The target was 2-iminobutanoate/2-iminopropanoate deaminase from Bacillota.

Target sequence: MNIFLNAAGLKDGCISDAVSLGDFVYVSGQYGEGNSIEEQTMVACHKLSQALSEFGLDLRHVVKFTVYLSDLTKKDKFLSIYKNFIEAPYPAMTVVQVNALEEDAMVSIDAFAINTLRYEKTAQQESCSHNCDTCDGC

Starting nanobody, numbered sequentially along the chain: QLQLVESGGGLVQAGGSMRLSCAASGTIDNYKMGWHRQAPGKQRELVAKIIDRVTLYDDSVKGRFTISRDNTKNTVYLQMNSLKVEDTAVYYCAANDVYNAKRYYWGQGTQVTVSS

Predicted starting complex, target first:
């Protein structure tokens, strides 16, 4: 048993929705309900965000997405929705076509994120220490 | 169990505007909210959906209709501009739990009639 592995969620009795080891966070492929790739992308991105929130993170912490499409000609429709969930600086991405996805989904997205929160806290502490010779009122 | 109540429908001239409201009986934070419509003799069709701040529109209404939500009031809106006779339908509010697709709720509908 790997005692350093933190898991969130449970899928099919044997798959975590997301896991962390140290600063590295891996999110299982997410897909959503919908009659169009746009609808499915909305739900998939929401689910990715919620999975990351189990570790205090959000989509800004994603380094790499892997996107699985049932039909690669729909990539622009996927991007038209995905772009509304992401801000610069943008993560890396691979997009591939596959023969089939779970539950006949049109899109599945997994993610790799890095937990930078402790470095962000250290930067806040260093900013405070620069302004506080004695730290009165800081 | 979530209950949805639509309001704001009525008669409007083509080219006019109308705003529909959908009041939910409970929190809508984790729901995919949407508007559907059903014209006489036709199947119910999607008009717009919203999850978080991200929206999706049917091509027939894109640029003319705007969906929005206010989670503090548990209310979803549909602003309809440049209305056409073809927009005449009963408009239904829908809510679907993001984490449990079987939790799908419909309102009773509100009639929108666009006259030429």
């Amino acid at each position: 048993m790997n005692i350093f592995l933190n898991a969130a969620g449970l899928k099919d009795g044997c798959i975590s929705d997301a896991v962390s080891l140290g600063d590295f966070v891996y999110v299982s492929g997410q897909y959503g309900e919908g009659n169009s790739i746009e609808e499915q992308t909305m739900v998939a991105c929401h689910k990715l965000s919620q999975a990351l929130s189990e570790f205090g993170l959000d989509l800004r912490h994603v380094v790499k997405f892997t996107v699985y499409l049932s039909d690669l000609t729909k990539k622009d429709k996927f991007l038209s929705i995905y772009k509304n969930f992401i801000e610069a600086p943008y993560p890396a991405m691979t997009v591939v076509q596959v023969n089939a996805l779970e539950e006949d989904a049109m899109v599945s997205i997994d993610a790799f994120a890095i937990n930078t929160l402790r470095y962000e806290k250290t930067a806040q502490q260093e900013s405070c220490s620069h302004n506080c010779d004695t730290c009165d009122g800081c | 169990q979530l209950q949805l109540v639509e309001s704001g429908g009525g008669l409007v001239q083509a080219g006019g505007s109308m705003r529909l409201s959908c009041a939910a009986s409970g929190t809508i934070d984790n729901y995919k909210m949407g508007w559907h419509r059903q014209a006489p003799g036709k199947q119910r069709e999607l008009v717009a959906k919203i999850i978080d701040r991200v929206t999706l529109y049917d091509d027939s209404v894109k640029g003319r209709f705007t969906i929005s939500r206010d989670n503090t009031k548990n209310t979803v809106y549909l602003q309809m501009n440049s209305l056409k006779v073809e927009d005449t339908a009963v408009y239904y509010c829908a809510a679907n739990d993001v984490y449990n697709a079987k939790r799908y709720y419909w309102g009773q509908g509100t009639q929108v009639t666009v006259s030429s």

All structures and binding outcomes here were predicted by computation, and none was measured.

## Trial 1: D52E

Honestly, the D52E mutant looked like a step backward in predicted binding. Asp52, in CDR2, had hydrogen-bonded to the target's His46 and rested against it. Glutamate keeps the charge but adds a methylene, which may have been too much reach for this spot. The mutant could not be placed reliably on the target, so that remained a guess.

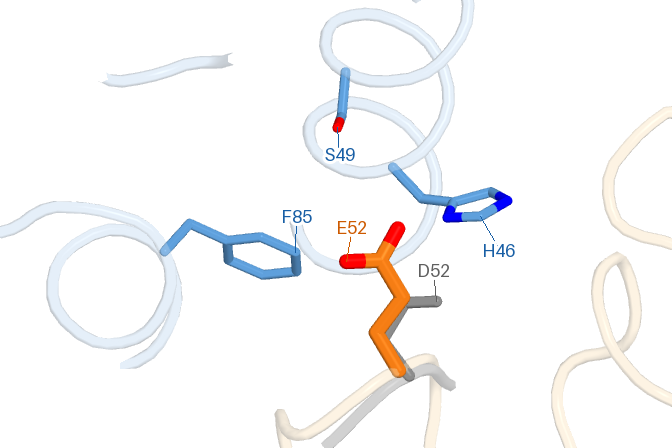
D52E near target His46, Ser49 and Phe85, with the old side chain in gray, the new one in orange and target residues in blue. Here and below, any dashes link polar atoms that lie close in one sampled model; some don't hold up in repeat predictions, and the text doesn't count them.

## Trial 2: L56M

For L56M, predicted binding held about level. Leu56 in CDR2 lay against the target's Glu38, Glu39 and Met42. Methionine kept Glu38 and Met42 but let go of Glu39, which the binder's Lys32 picked up. A flexible hydrophobic residue of similar size seemed an acceptable substitute, but the template (the best design so far) kept leucine.

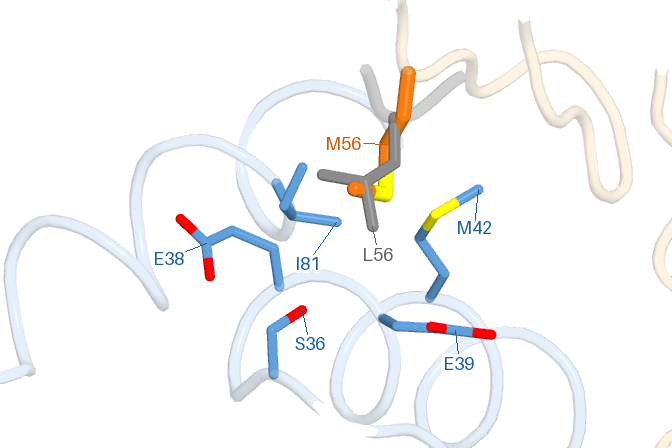
L56M with target Ser36, Glu38, Glu39, Met42 and Ile81.

## Trial 3: I51L

With I51L, the binder was expected to bind far more tightly. Ile51 in CDR2 touched Met42 and His46 on a target helix. Leucine kept both and also reached Val43, while the binder's Lys32 gained contact with target Glu39. Moving the side chain's branch one carbon outward probably let the same hydrophobic volume fit the helix better. This variant became the template.

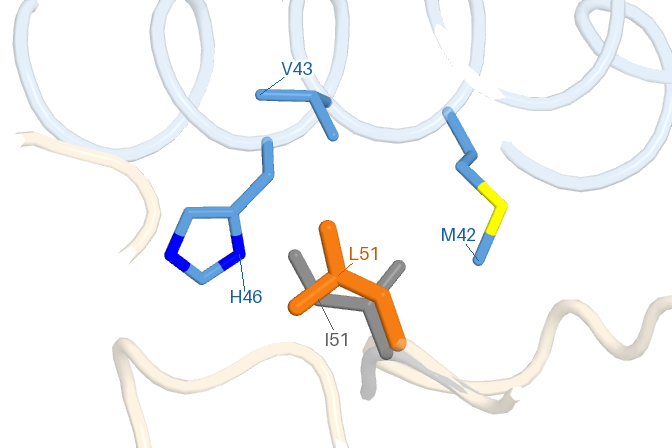
I51L beside target Met42, Val43 and His46.

## Trial 4: Y99D

The Y99D mutant looked like a setback in the predictions. Tyr99 in CDR3 leaned on the target's Lys47, whereas aspartate only grazed Gln50 and formed no salt bridge with that lysine. Binder Val98 shifted from target Val43 to His46, and binder Lys32 and Leu56 lost their packing against Glu39 and Met42, respectively. A short, charged side chain here may have unsettled the wider interface.

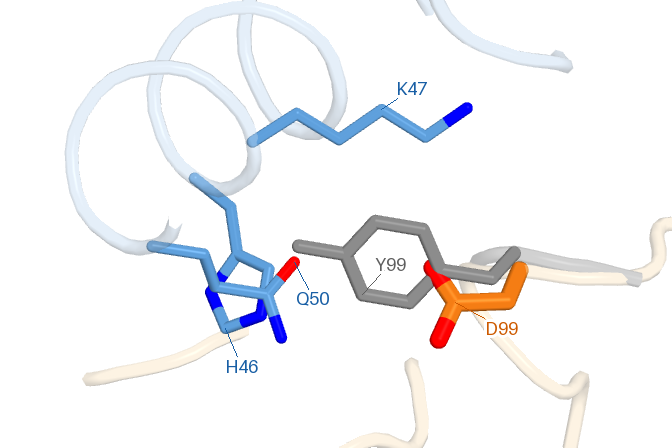
Y99D with target His46, Lys47 and Gln50.

## Trial 5: K32N

As for K32N, computed binding stayed about the same. Lys32 in CDR1 lay against the target's Glu39 and formed a salt bridge with it, while asparagine merely brushed Met42 and Val43. Target His46 lost a hydrogen bond from binder Asn30 and gained contact with binder Val98. The salt bridge was apparently worth little on balance, though the template kept lysine.

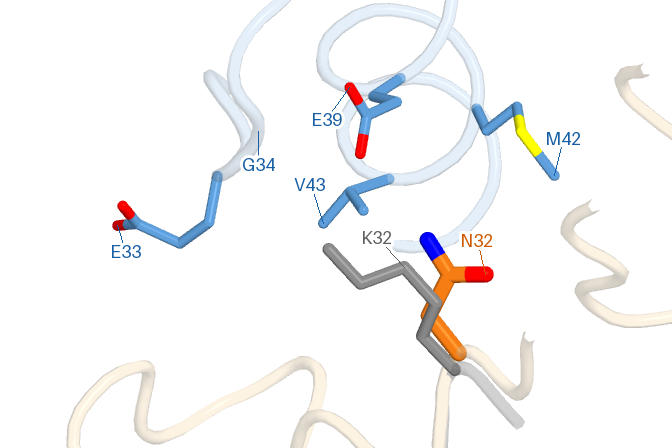
K32N among target Glu33, Gly34, Glu39, Met42 and Val43.

## Trial 6: D52E

With D52E, now on the Leu51 template, the binder was expected to bind far less tightly. Asp52 hydrogen-bonded to target His46 and nestled against both His46 and Phe85. Glutamate preserved the His46 interactions but lost Phe85, and binder Lys32 and Leu56 lost their packing against target Glu39 and Met42. Keeping the hydrogen bond with a longer side chain plausibly cost a close fit elsewhere.

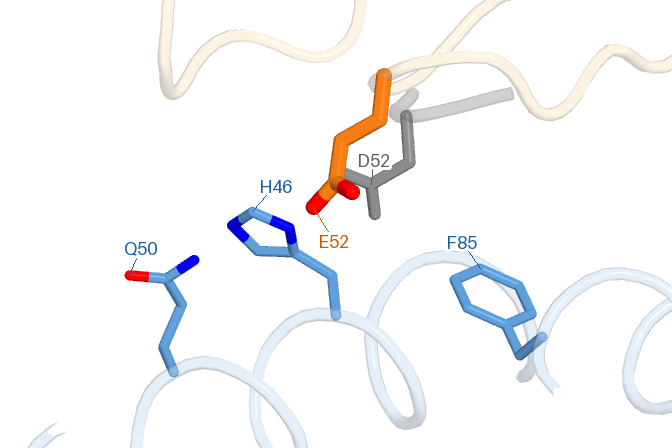
D52E beside target His46, Gln50 and Phe85.

## Trial 7: L56F

The L56F mutant looked like a step down in modelled affinity. In this template, Leu56 contacted the target's Glu39 and Met42, but phenylalanine reached only Glu38. Binder Lys32 also traded its packing against Glu39 for a hydrogen bond to the backbone of target Glu33. Since methionine had been tolerated and had kept Met42, the rigid ring was probably a poor shape for the site.

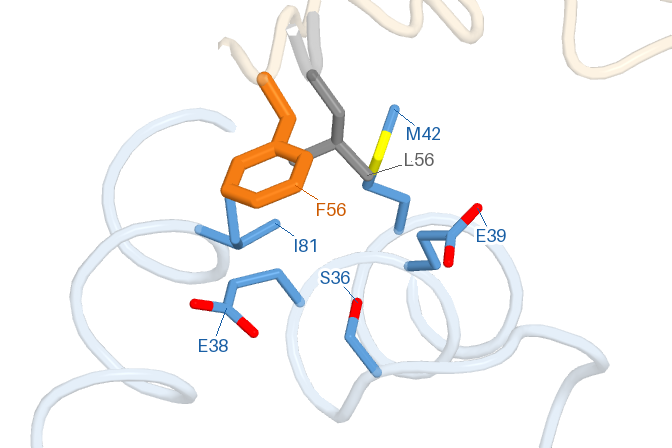
L56F with target Ser36, Glu38, Glu39, Met42 and Ile81.

## Trial 8: V98T

For V98T, predicted binding worsened sharply. Val98 in CDR3 sat against the target's Val43, and its backbone hydrogen-bonded to Lys47. The mutant gave no dependable bound structure. Threonine is nearly valine's shape, with a hydroxyl replacing one methyl, so the likely problem was putting a polar group against a hydrophobic surface.

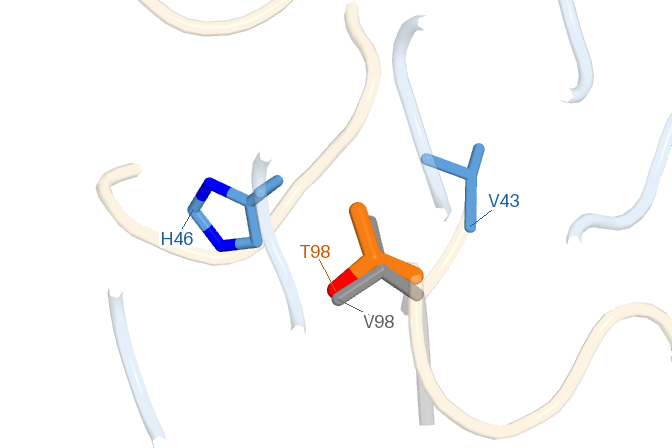
V98T near target Val43 and His46.

## Trial 9: V54Y

With V54Y, the binder was expected to bind much more weakly. Val54 in CDR2 was tucked among the target's Met42, Ile81, Asn84 and Phe85. That largely hydrophobic niche presumably had no room for a phenol ring, although the mutant's placement was too uncertain to show it.

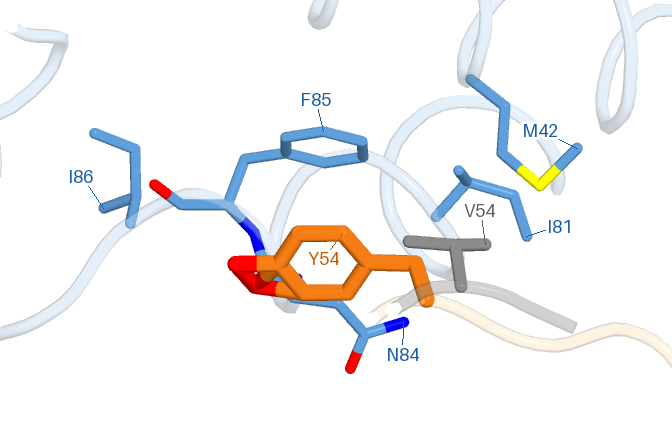
V54Y among target Met42, Ile81, Asn84, Phe85 and Ile86.

## Trial 10: Y99N

Honestly, the Y99N mutant looked like a wash in the predictions. Asparagine replaced tyrosine's packing against target Lys47 with glancing contacts to Lys47 and Gln50, and binder Val98 came off target Val43. The ring therefore seemed dispensable, which pointed to charge as the likelier trouble with the similarly sized aspartate. Tyr99 stayed in the template.

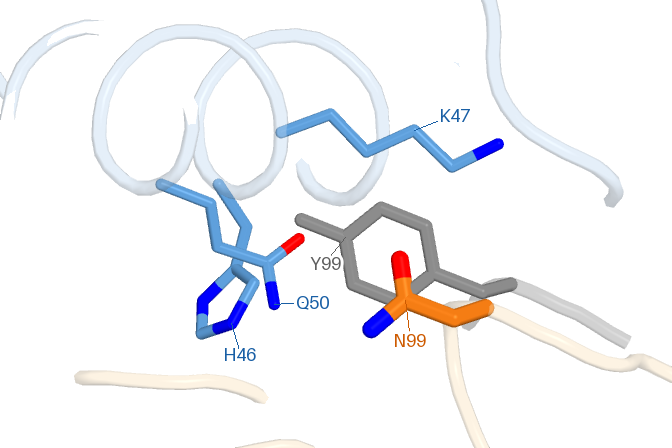
Y99N with target His46, Lys47 and Gln50.

## Trial 11: V98Q

In the case of V98Q, computed binding fell steeply. Valine had supplied contact with target Val43 and a backbone hydrogen bond to Lys47, and no trustworthy complex emerged with glutamine. Two polar replacements of different sizes had now fared badly, suggesting that this position needed a nonpolar side chain.

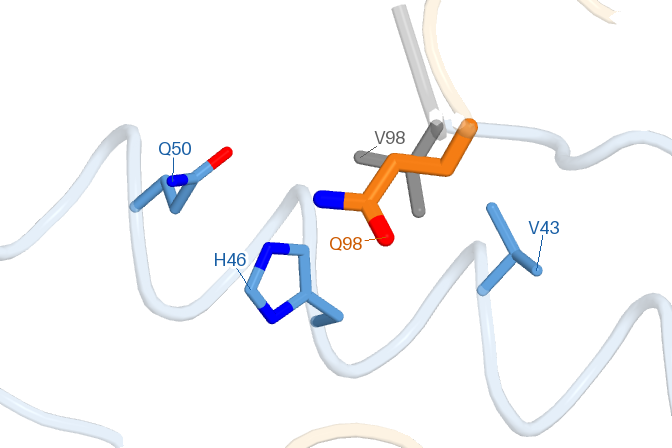
V98Q near target Val43, His46 and Gln50.

## Trial 12: A101F

With A101F, the binder was expected to bind less tightly. Ala101 in CDR3 touched the target's Glu33, and so did phenylalanine, while binder Lys32 lost its packing against target Glu39. The ring found no new partner, so it may simply have added awkward hydrophobic bulk beside a charged loop residue.

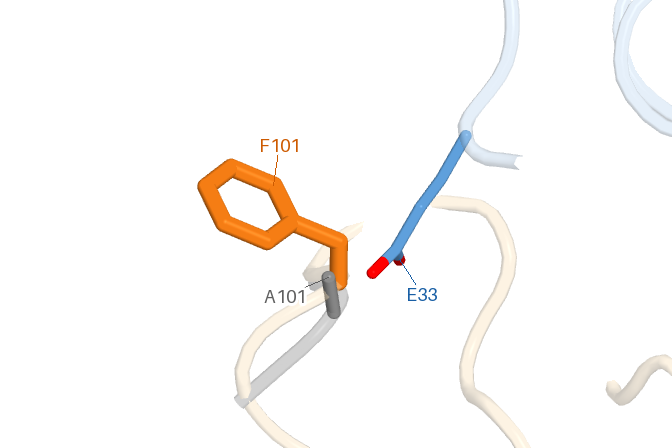
A101F beside target Glu33.

## Trial 13: I50F

The I50F mutant looked like a big step backward in predicted affinity. Ile50 in CDR2 made only faint contact with target Met42, and the mutant had no convincing bound arrangement, so the contacts did not explain the loss. One possibility was that the larger residue disturbed the conformation of neighbouring Leu51 and Asp52.

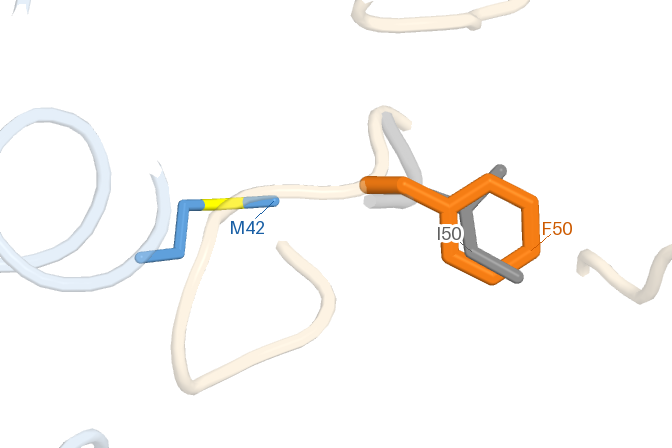
I50F laid onto the template's pose, with target Met42.

## Trial 14: A101V

For A101V, modelled binding was essentially unchanged. Valine met target Glu33 just as alanine had, and no other contacts changed. The position apparently had room for modest growth, though phenylalanine had been too much. Alanine was retained.

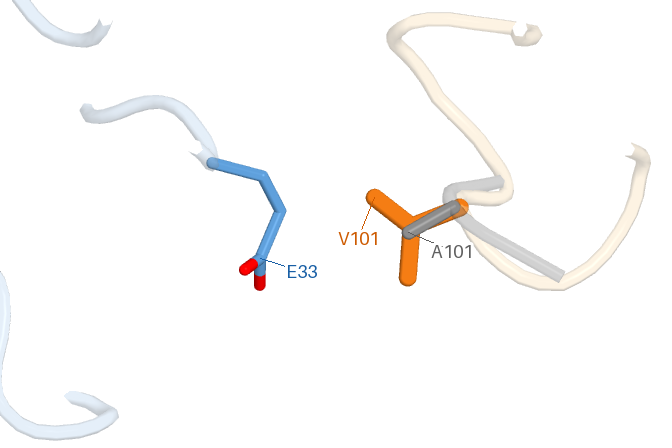
A101V beside target Glu33.

## Trial 15: D29H

With D29H, the binder was expected to bind about as tightly as before. Asp29 in CDR1 only skimmed the target's His46, whereas histidine settled against His46 and Gln50 and hydrogen-bonded to the latter. The new interactions may have done little more than replace those with water. The edit was not carried forward.

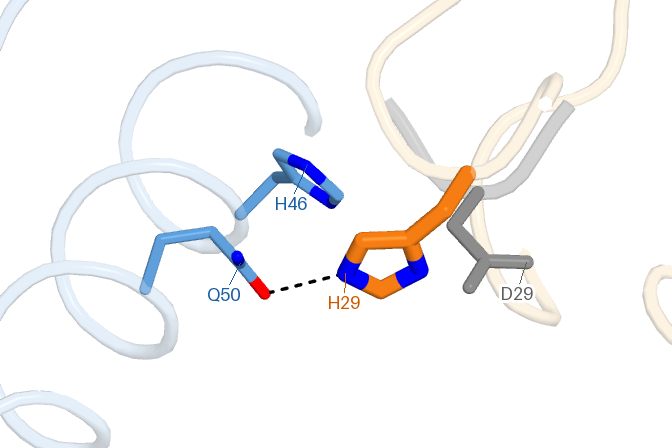
D29H with target His46 and Gln50.

## Trial 16: T55A

The T55A mutant looked like an improvement in predicted binding. Neither threonine nor alanine at this CDR2 position made lasting contact with the target, though binder Lys49 gained contact with target Met42. The effect was presumably indirect, perhaps a change in how the loop sat between Val54 and Leu56. Ala55 joined Leu51 in the template.

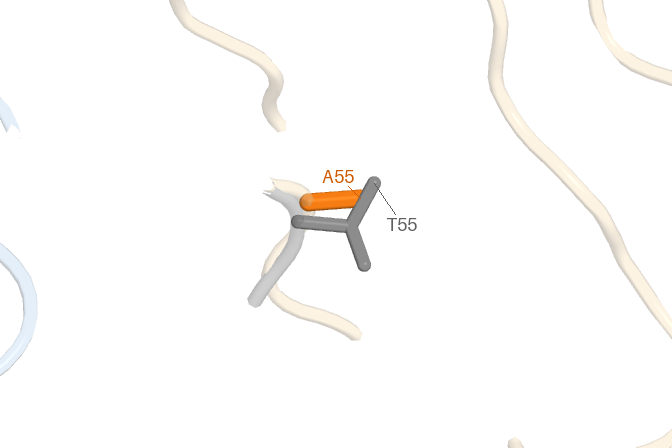
T55A, with no target residue close enough to be drawn.

## Trial 17: K32F

For K32F, predicted binding improved. Lys32 had lain against target Glu39 and Met42, with a salt bridge to Glu39. Phenylalanine gave up the salt bridge, kept both packing partners and added Val43, plausibly covering the helix's hydrophobic face better. Binder Ala101 also gained a backbone hydrogen bond to target Glu33.

The gain came despite binder Lys49 leaving target Met42, binder Val54 leaving Ile81, and binder Arg53 losing its hydrogen bond to the backbone of target Asn84. The edit was kept.

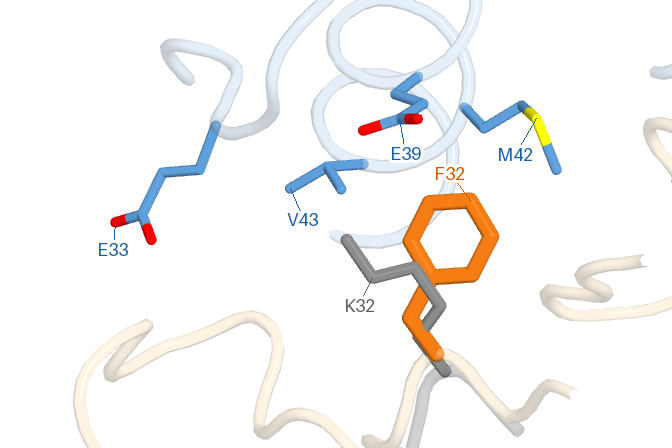
K32F with target Glu33, Glu39, Met42 and Val43.

## The resulting design

The best design of the series was I51L/T55A/K32F, predicted to bind far better than the starting nanobody.

Final sequence: QLQLVESGGGLVQAGGSMRLSCAASGTIDNYFMGWHRQAPGKQRELVAKILDRVALYDDSVKGRFTISRDNTKNTVYLQMNSLKVEDTAVYYCAANDVYNAKRYYWGQGTQVTVSS

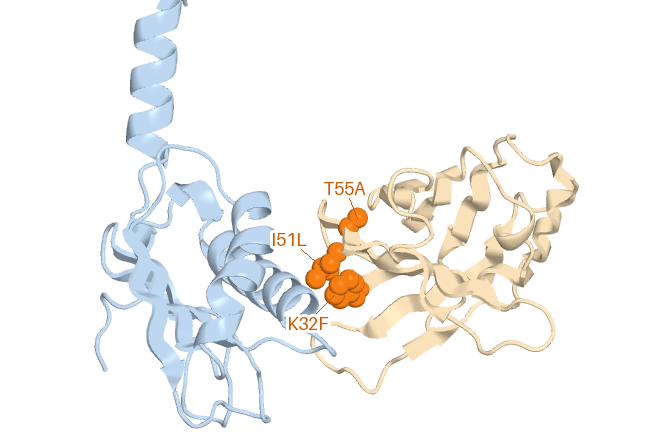
The whole final complex, with the target in pale blue, the binder in pale orange and the I51L/T55A/K32F side chains as orange spheres.

## What this target wanted

The predictions favored hydrophobic cover over the target's Met42 and Val43, supplied by binder Phe32, Leu51, Val54, Leu56 and Val98. Shape mattered: leucine beat isoleucine at 51, an aromatic ring suited 32, leucine or methionine served at 56, and compact valines were preferred at 54 and 98. Alanine was favored over threonine at 55, without any steady target contact.

Polar contacts bordered that patch. Binder Asn30 and Asp52 hydrogen-bonded to target His46, with the shorter acid preferred at 52, and binder Lys49 formed a salt bridge with target Glu39. Asn30 and Lys49 were never varied, so their importance remained untested.

Binder positions 29, 99 and 101 were more forgiving, accepting histidine, asparagine and valine, respectively. The predictions disfavored aromatic bulk at 50, 54, 56 and 101, polar side chains at 98, glutamate at 52 and aspartate at 99.